# Nanobody side chains at a helical site on RuvC

How can a binder cover a patch of leucine, valine and methionine while also satisfying the charged side chains and backbone groups around it? This site on bacterial RuvC, a crossover junction endodeoxyribonuclease, poses that problem for a nanobody.

Target sequence: MRVVGMDLGSYQSGYGIVEKNGHNVFCVTFGEINLPRYKPLQKRLYIFYEKMEEIIKSYNPDEVAIEDLYLSLNVKTAFTLGQIRGVATLLAEKFGLPVFAYSPLEVKKAVVGYGLAQKEQVKAMIKRLLNLKELPTQNAADALAVALCHLNYLRI

Starting binder: QVQLQESGGGLVQAGGSLRLSCAASGSIISSNPMGWYRQAPGKEREFVAAIFLKGLTNYADSVKGRFTISRDNAKNTVYLQMNSLKPEDTAVYYCAVYPLGPGGLDYWGQGTQVTVSS

A model of the two together, with the target as the first chain:
């Protein structure tokens, strides 16, 4: 079972792909999708679509896990994230991939632990627990955490 | 503060088995991801195994299929069952909690020596 986790952002999104075999998990890959700030939203959505499509084609995930949108005081950011999530969901359907959503609290309880207070702790924890060769960015670490959270809910 | 204590090391012949234990104070084991690492003389400390909060595990390729990490929340203890031991497994074994320290620093136990003779 291979899951792509996603931490969506207006200009930077993280992705992480984790594979489960029984109770054992390992990281396949991780990275970021960076969108140009100088381009209009419709062009940024198309670029996101192309980059996410290439990730899906290259790594053949079985399922998509996304962290739920967390409403903020910034309405424009919430609308932009909703559109990016819409593109991600459309792509998942195009490839026949089920989509699952998790709250930040669900991810924290399943993977990160209640004792964590800082972003740097999350990155270091993910790097060590998955035995990554390089420290991931915060977005990629969060995306890997979402994928791991999803794997905790699988019946296999 | 956080206290981790490894036990169960010793001398064993190649092909043998050992079970390491890592006991922690309080509810540390049940509330946090845990890992096992090892360090052979003259080498860097290397990853052995990890266990996440809900029982997902990850293993180094060199131990996969031979070692099993597990957790007993009632005893606040993490175990490393080591089977089919090889001389290359000779090292000091450390358990670790990730991340609990101020500013994101790791906590390590003092280590337990495992020696595998041929």
């Amino acid at each position: 079972m291979r899951v792509v986790g996603m931490d969506l952002g207006s200009y930077q999104s993280g992705y992480g792909i984790v594979e489960k075999n029984g109770h054992n998990v390992f990281c396949v890959t991780f990275g970021e999708i960076n969108l140009p700030r100088y381009k209009p939203l419709q062009k940024r959505l198309y670029i996101f679509y192309e980059k996410m499509e290439e990730i899906i084609k290259s790594y053949n995930p079985d399922e998509v896990a996304i962290e739920d949108l967390y409403l903020s005081l910034n309405v424009k950011t919430a609308f932009t994230l909703g559109q990016i999530r819409g593109v991600a969901t459309l792509l998942a359907e195009k490839f026949g991939l089920p989509v699952f959503a998790y709250s930040p609290l669900e991810v924290k309880k399943a993977v990160v632990g209640y004792g964590l207070a800082q972003k740097e702790q999350v990155k270091a924890m993910i790097k060590r627990l998955l035995n990554l060769k390089e420290l991931p960015t915060q977005n990629a670490a969060d995306a890997l955490a979402v994928a791991l959270c999803h794997l905790n809910y699988l019946r296999i | 503060q956080v206290q981790l204590q490894e036990s169960g090391g010793g001398l064993v012949q190649a092909g043998g088995s050992l079970r390491l234990s890592c006991a922690a104070s309080g509810s540390i084991i049940s509330s946090n991801p845990m890992g096992w690492y090892r360090q052979a003389p003259g080498k860097e400390r290397e990853f052995v195994a990890a266990i996440f909060l809900k029982g997902l595990t990850n293993y180094a390729d060199s131990v996969k299929g031979r070692f099993t990490i597990s957790r007993d929340n009632a005893k606040n203890t993490v175990y490393l069952q080591m089977n089919s031991l090889k001389p290359e497994d000779t090292a000091v074994y450390y358990c670790a909690v990730y991340p609990l320290g101020p500013g994101g620093l790791d906590y390590w136990g003092q280590g337990t020596q495992v020696t595998v003779s041929s």

All complexes here are computer models, and all binding outcomes are predictions drawn from them, not measurements. Numbering is sequential along each chain and follows no antibody scheme. Each trial applies its swaps to the running best, initially the starting binder.

## Trial 1: S31E+N58Y+L100F

If S31E+N58Y+L100F is made, predicted binding suffers badly. The binder's Asn58, in CDR2, hydrogen-bonds to the backbone of target Leu129 and Leu130, while its Ser31 and Leu100 contribute little contact. Losing that amide may be responsible, but the variant has no reliable pose to inspect.

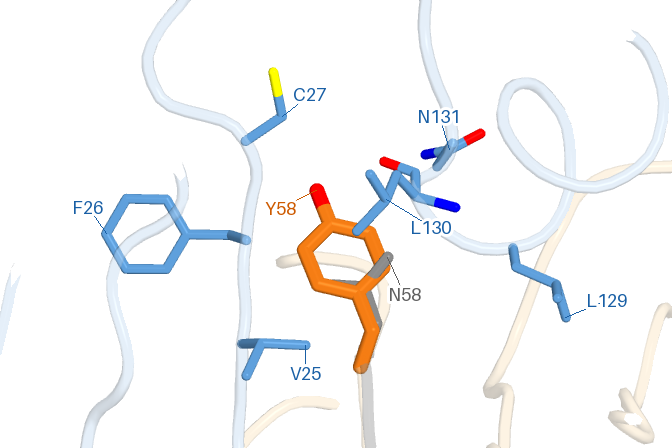
N58Y laid onto the earlier pose near target Leu129 and Leu130, with the old side chain gray, the new one orange and target residues blue. Each close-up shows one of several predicted models, with close polar atoms joined by dashes; the description keeps to bonds found in a majority of the models.

## Trial 2: A50F+G55Q

Consider A50F+G55Q, which greatly worsens modelled binding. In the binder's CDR2, Ala50 rests against target Leu129 and Gly55 grazes target His23. The variant cannot be placed confidently, perhaps because one of these positions lacks room for a larger residue.

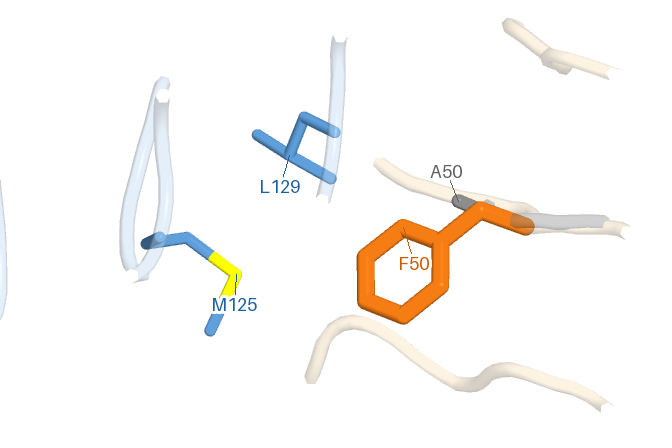
A50F beside target Met125 and Leu129.

## Trial 3: F52I+T57M+D106W

In predicted binding, F52I+T57M+D106W is a long step backward. Beforehand, binder Phe52 lies against target Leu129, Leu130 and Leu148, binder Thr57 pairs with the target backbone, and binder Asp106 forms a salt bridge with target Arg128. No dependable pose remains, and the three effects cannot be separated.

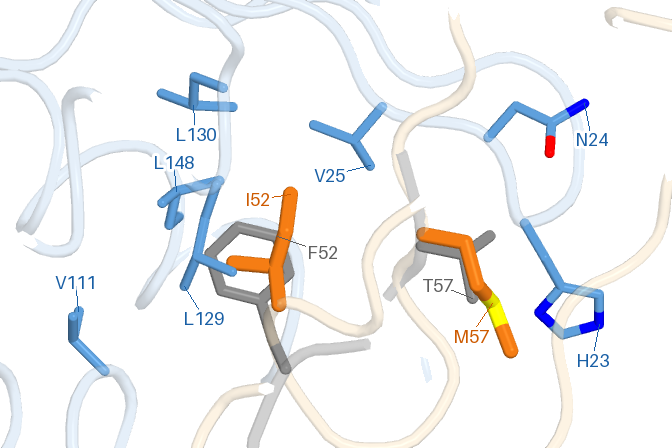
F52I+T57M near target His23, Val25, Leu129 and Leu148.

## Trial 4: S31A+N58F

With S31A+N58F, binding is expected to be severely compromised. Again a ring replaces the binder's Asn58 amide, and again the pose is uncertain. Phenylalanine's side chain cannot hydrogen-bond to the target backbone, a plausible cause, although position 31 also changes.

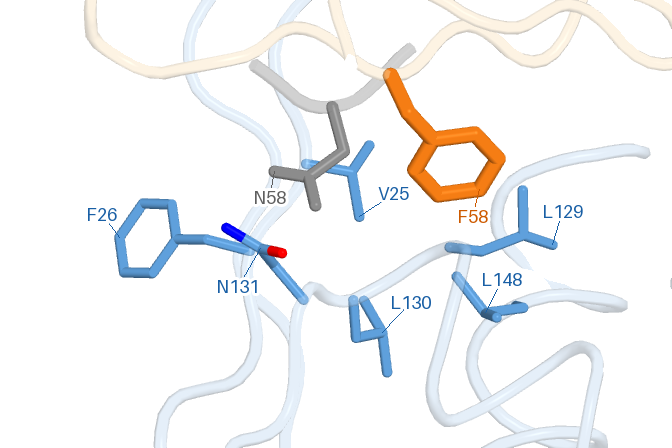
N58F near target Leu129, Leu130 and Asn131.

## Trial 5: L53I

Consider L53I, which leaves predicted binding about the same. Binder Leu53 touches target Gly113, and isoleucine reaches target Val112 as well. The extra nonpolar contact brings no clear benefit, so the starting binder remains the running best.

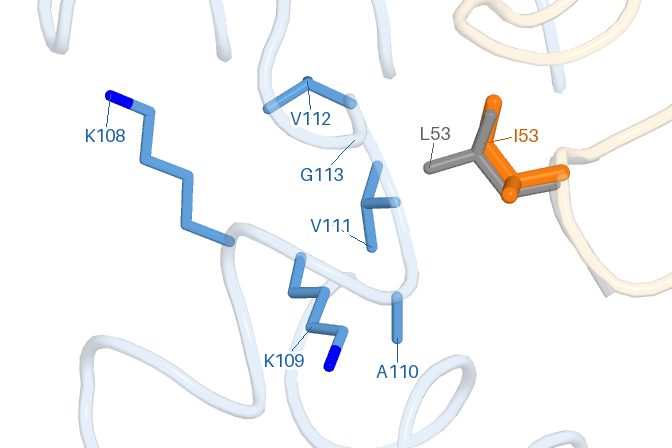
L53I beside target Val112 and Gly113.

## Trial 6: L53I+K54G+P99V

In computed binding, L53I+K54G+P99V improves on the running best. Binder positions 53 and 54 ease away from target Gly113 and Asn152. In CDR3, Val99 gives up proline's contact with target Met125, which binder Leu100 takes over, while binder Tyr98 trades target Arg128 and Leu129 for Gln121. Removing a rigid proline may let the loop resettle, but no single swap can be credited. All three carry forward.

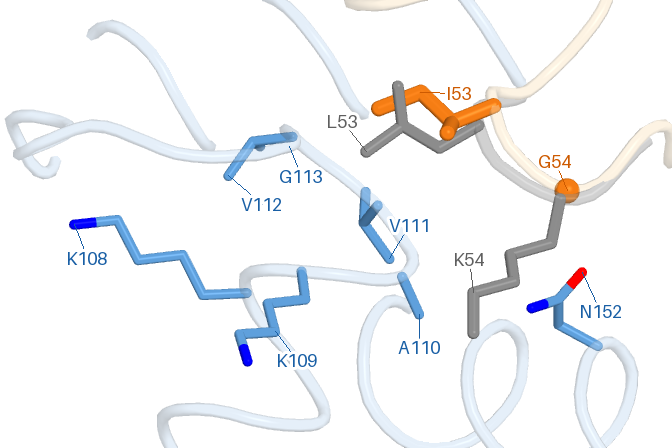
L53I+K54G near target Val112, Gly113 and Asn152.

## Trial 7: F52L+G55Q+L56Y

If F52L+G55Q+L56Y is made, modelled binding deteriorates sharply. The binder's Phe52 and Leu56 together cover target Val25, Leu129, Leu130, Leu148 and Leu151. Shrinking one and enlarging the other may spoil that fit, as may replacing the neighbouring glycine. No trustworthy pose emerges.

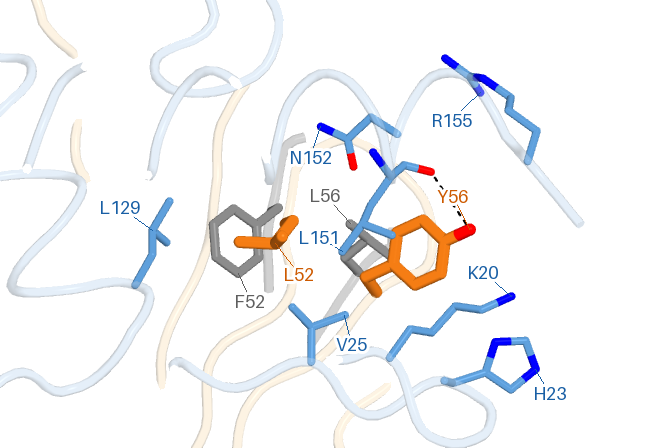
F52L+L56Y near target Val25, Leu129 and Leu151.

## Trial 8: I53L+T57R+Y98F

Consider I53L+T57R+Y98F, which is predicted to leave binding roughly alone. Binder Arg57 keeps the backbone pairing with target His23 and Val25 but loses threonine's additional hydrogen bond to His23. Binder Phe98 leaves target Gln121 and gains Arg128 and Leu129. Gains and losses may cancel, and the swaps are not kept.

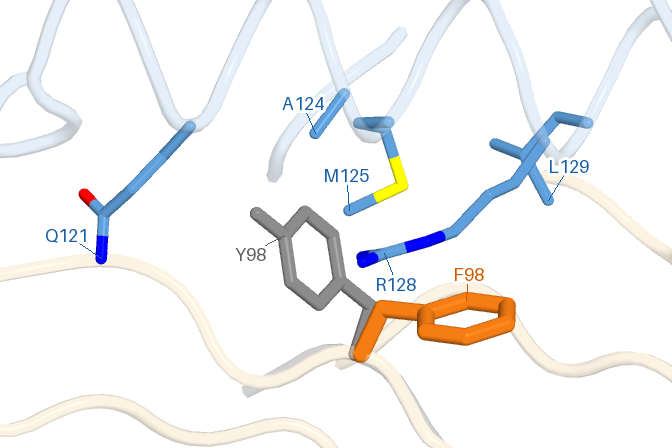
Y98F near target Met125, Arg128 and Leu129.

## Trial 9: S31T+Y98F

For predicted binding, S31T+Y98F is a step forward. Binder Thr31, like serine, only brushes target Gly113. Lacking the hydroxyl, binder Phe98 keeps target Met125 and exchanges Gln121 for Arg128, whose hydrocarbon stem may suit a plain ring. Binder Ile53 and Pro102 also gain contact with target Val112 and Tyr114, respectively. Both swaps join the running best.

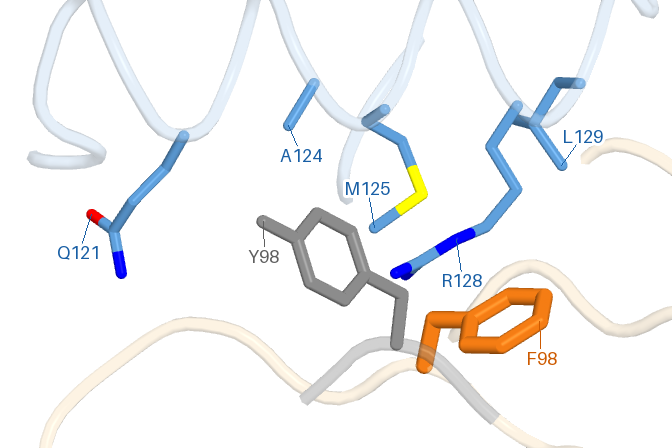
Y98F beside target Gln121, Met125 and Arg128.

## Trial 10: T31N+I53L+F98Y

With T31N+I53L+F98Y, binding is expected to weaken. Binder Asn31 gains a hydrogen bond to target Tyr114, but the ring at binder position 98 leaves target Met125 and Arg128 for Gln121. New polar contacts apparently do not repay the altered packing.

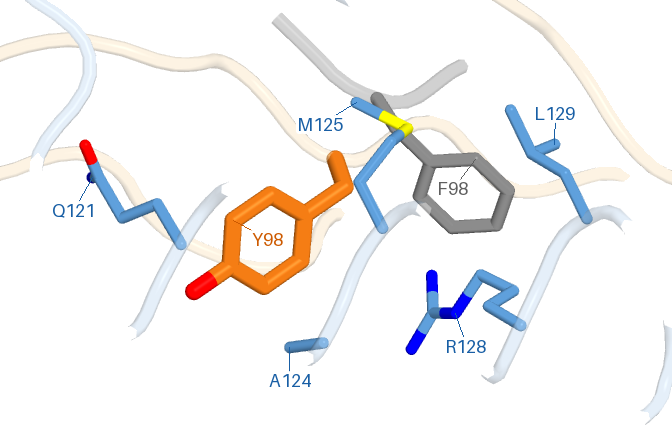
F98Y near target Gln121, Met125 and Arg128.

## Trial 11: P33V

Consider P33V, which worsens computed binding. In the binder's CDR1, proline and valine both touch target Met125 and Leu129, so the contacts do not explain the loss. Proline's ring may hold the loop in a useful shape.

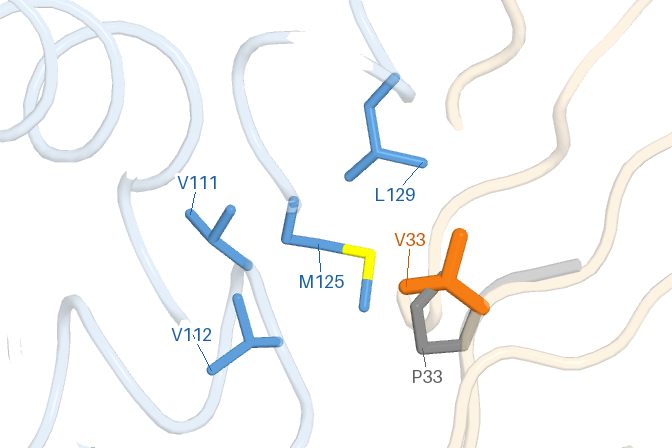
P33V beside target Met125 and Leu129.

## Trial 12: M34N

In modelled binding, M34N is an improvement over the running best. Neither methionine nor the smaller, polar asparagine at this CDR1 position makes lasting contact with the target, so any effect is presumably indirect. The swap is kept.

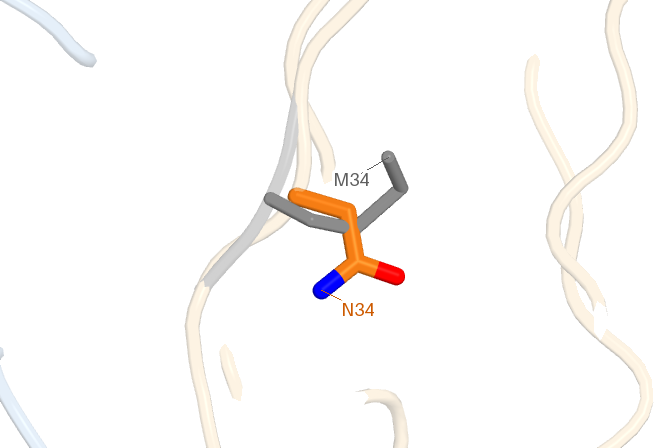
M34N, with no target residue close enough to draw.

## Trial 13: D106Y

If D106Y is made, predicted binding falls steeply. Binder Tyr106, in CDR3, still touches target Arg128 but cannot replace aspartate's salt bridge. Binder Phe98 also loses target Met125, and binder Pro102 loses target Tyr114. This lone swap suggests that the charge pair helps anchor the loop.

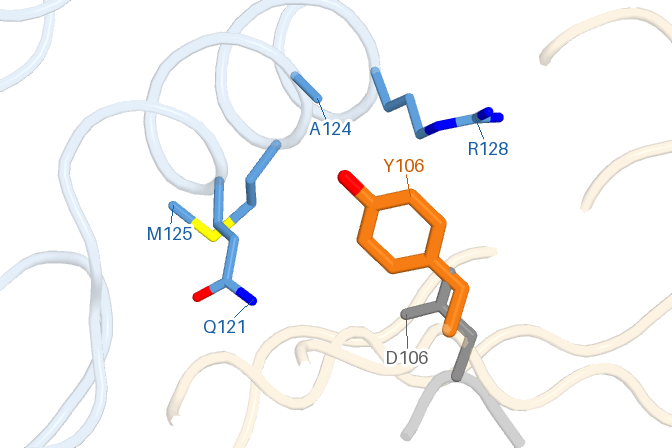
D106Y near target Met125 and Arg128.

## Trial 14: F52V+I53D+P102F

Consider F52V+I53D+P102F, which makes expected binding far worse. The binder adopts a different pose, with its Val52 against target Gln121 and Met125 and its Asp53 against target Arg128. Position 52 has left the target's leucine cluster, perhaps because valine is too short to cover it.

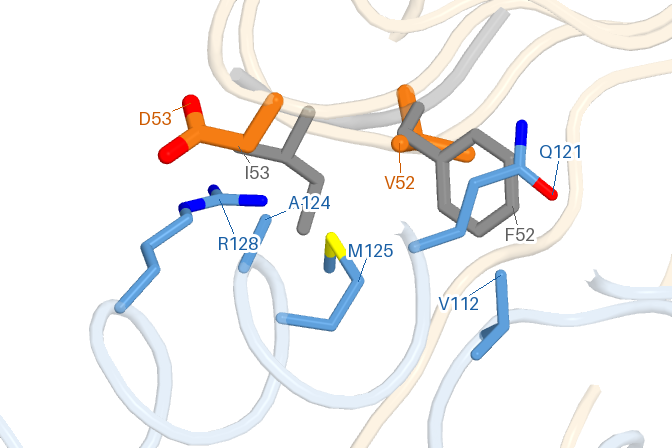
F52V+I53D, with the old binder laid onto the new pose, near target Gln121, Met125 and Arg128.

## Trial 15: T57K+D106N

In predicted binding, T57K+D106N is a large step backward. Binder Lys57 retains the backbone pairing but drops the extra bond to target His23, while neutral Asn106 hardly reaches target Arg128. Since a design with Arg57 held level in trial 8, the missing salt bridge is the likelier cause.

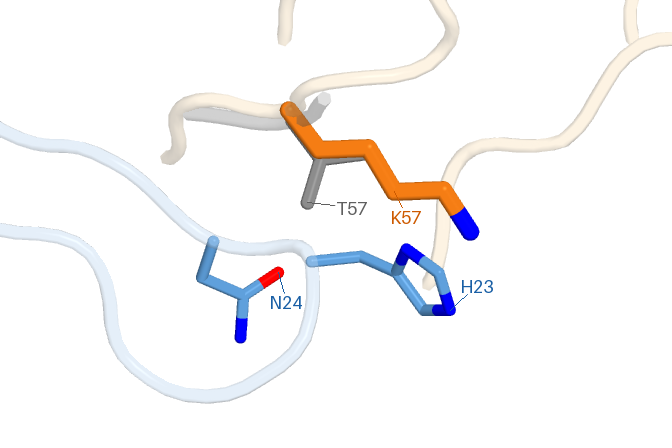
T57K beside target His23 and Asn24.

## Trial 16: T31S+I53L+G54K

If T31S+I53L+G54K restores three starting residues, modelled binding is compromised. Binder Lys54 gains packing against target Ala110 and Asn152, but binder Leu53 only skims target Val112, and binder Phe98 loses target Met125. The nonpolar losses may outweigh what lysine adds.

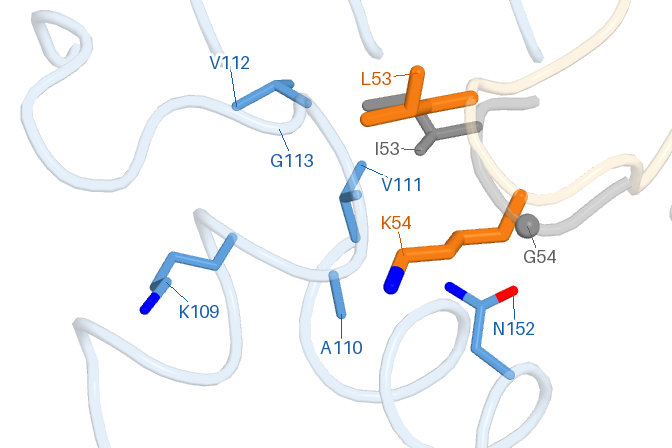
I53L+G54K near target Ala110, Val112 and Asn152.

## Trial 17: I53V+L100V+P102E

Consider I53V+L100V+P102E, which improves predicted binding. Binder Val100 keeps target Val112 and Gln121 while exchanging Met125 for Ala117. Binder Val53 touches the target only lightly, and binder Glu102 gives up proline's contact with target Tyr114. These contacts do not readily explain the gain. All three swaps carry forward.

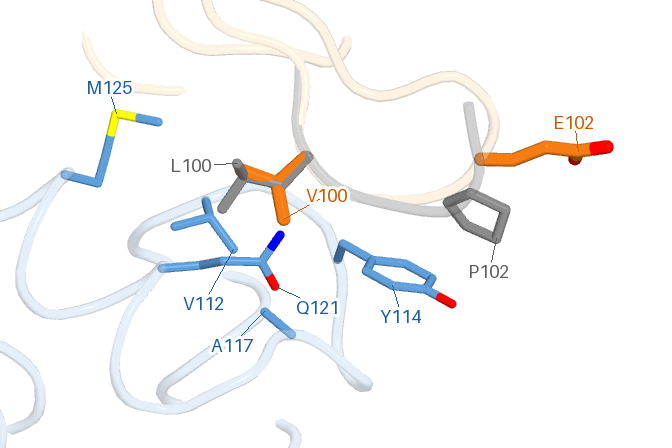
L100V+P102E near target Val112, Tyr114, Ala117 and Gln121.

## What this target wants from a binder

The overall best design, from trial 17, carries S31T+M34N+L53V+K54G+Y98F+P99V+L100V+P102E. Its interface is confidently modelled, and its predicted binding is far better than the starting binder's.

Final binder: QVQLQESGGGLVQAGGSLRLSCAASGSIISTNPNGWYRQAPGKEREFVAAIFVGGLTNYADSVKGRFTISRDNAKNTVYLQMNSLKPEDTAVYYCAVFVVGEGGLDYWGQGTQVTVSS

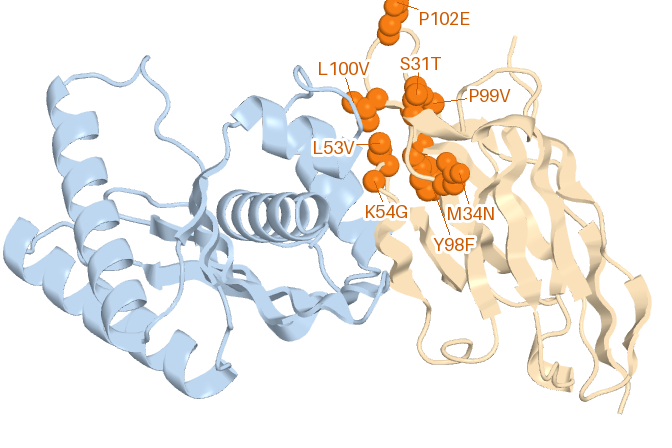
The whole final complex, with the target pale blue, the binder pale orange and side chains that differ from the start as orange spheres.

The predictions favor a nonpolar centre on the binder. Pro33 and a small Ala50 sit against target Leu129, aromatic Phe52 covers the target's leucine cluster, and Leu56 lies beside target Val25 and Leu151. In the best design, binder Phe98 and Val100 extend this surface, though neither swap is tested alone.

Around that centre, they favor specific polar partners: the binder's Asn58 amide for the backbone of target Leu129 and Leu130, its position 57 backbone for target His23 and Val25, and its negatively charged Asp106 for target Arg128. Binder position 53 accepts several aliphatic side chains.

The clearest things to avoid in the binder are removing the charge at 106 and exchanging Pro33 for valine. On the less direct evidence of combined swaps, the predictions also disfavor rings at 50 or 58, a smaller side chain at 52, and glutamine in place of Gly55.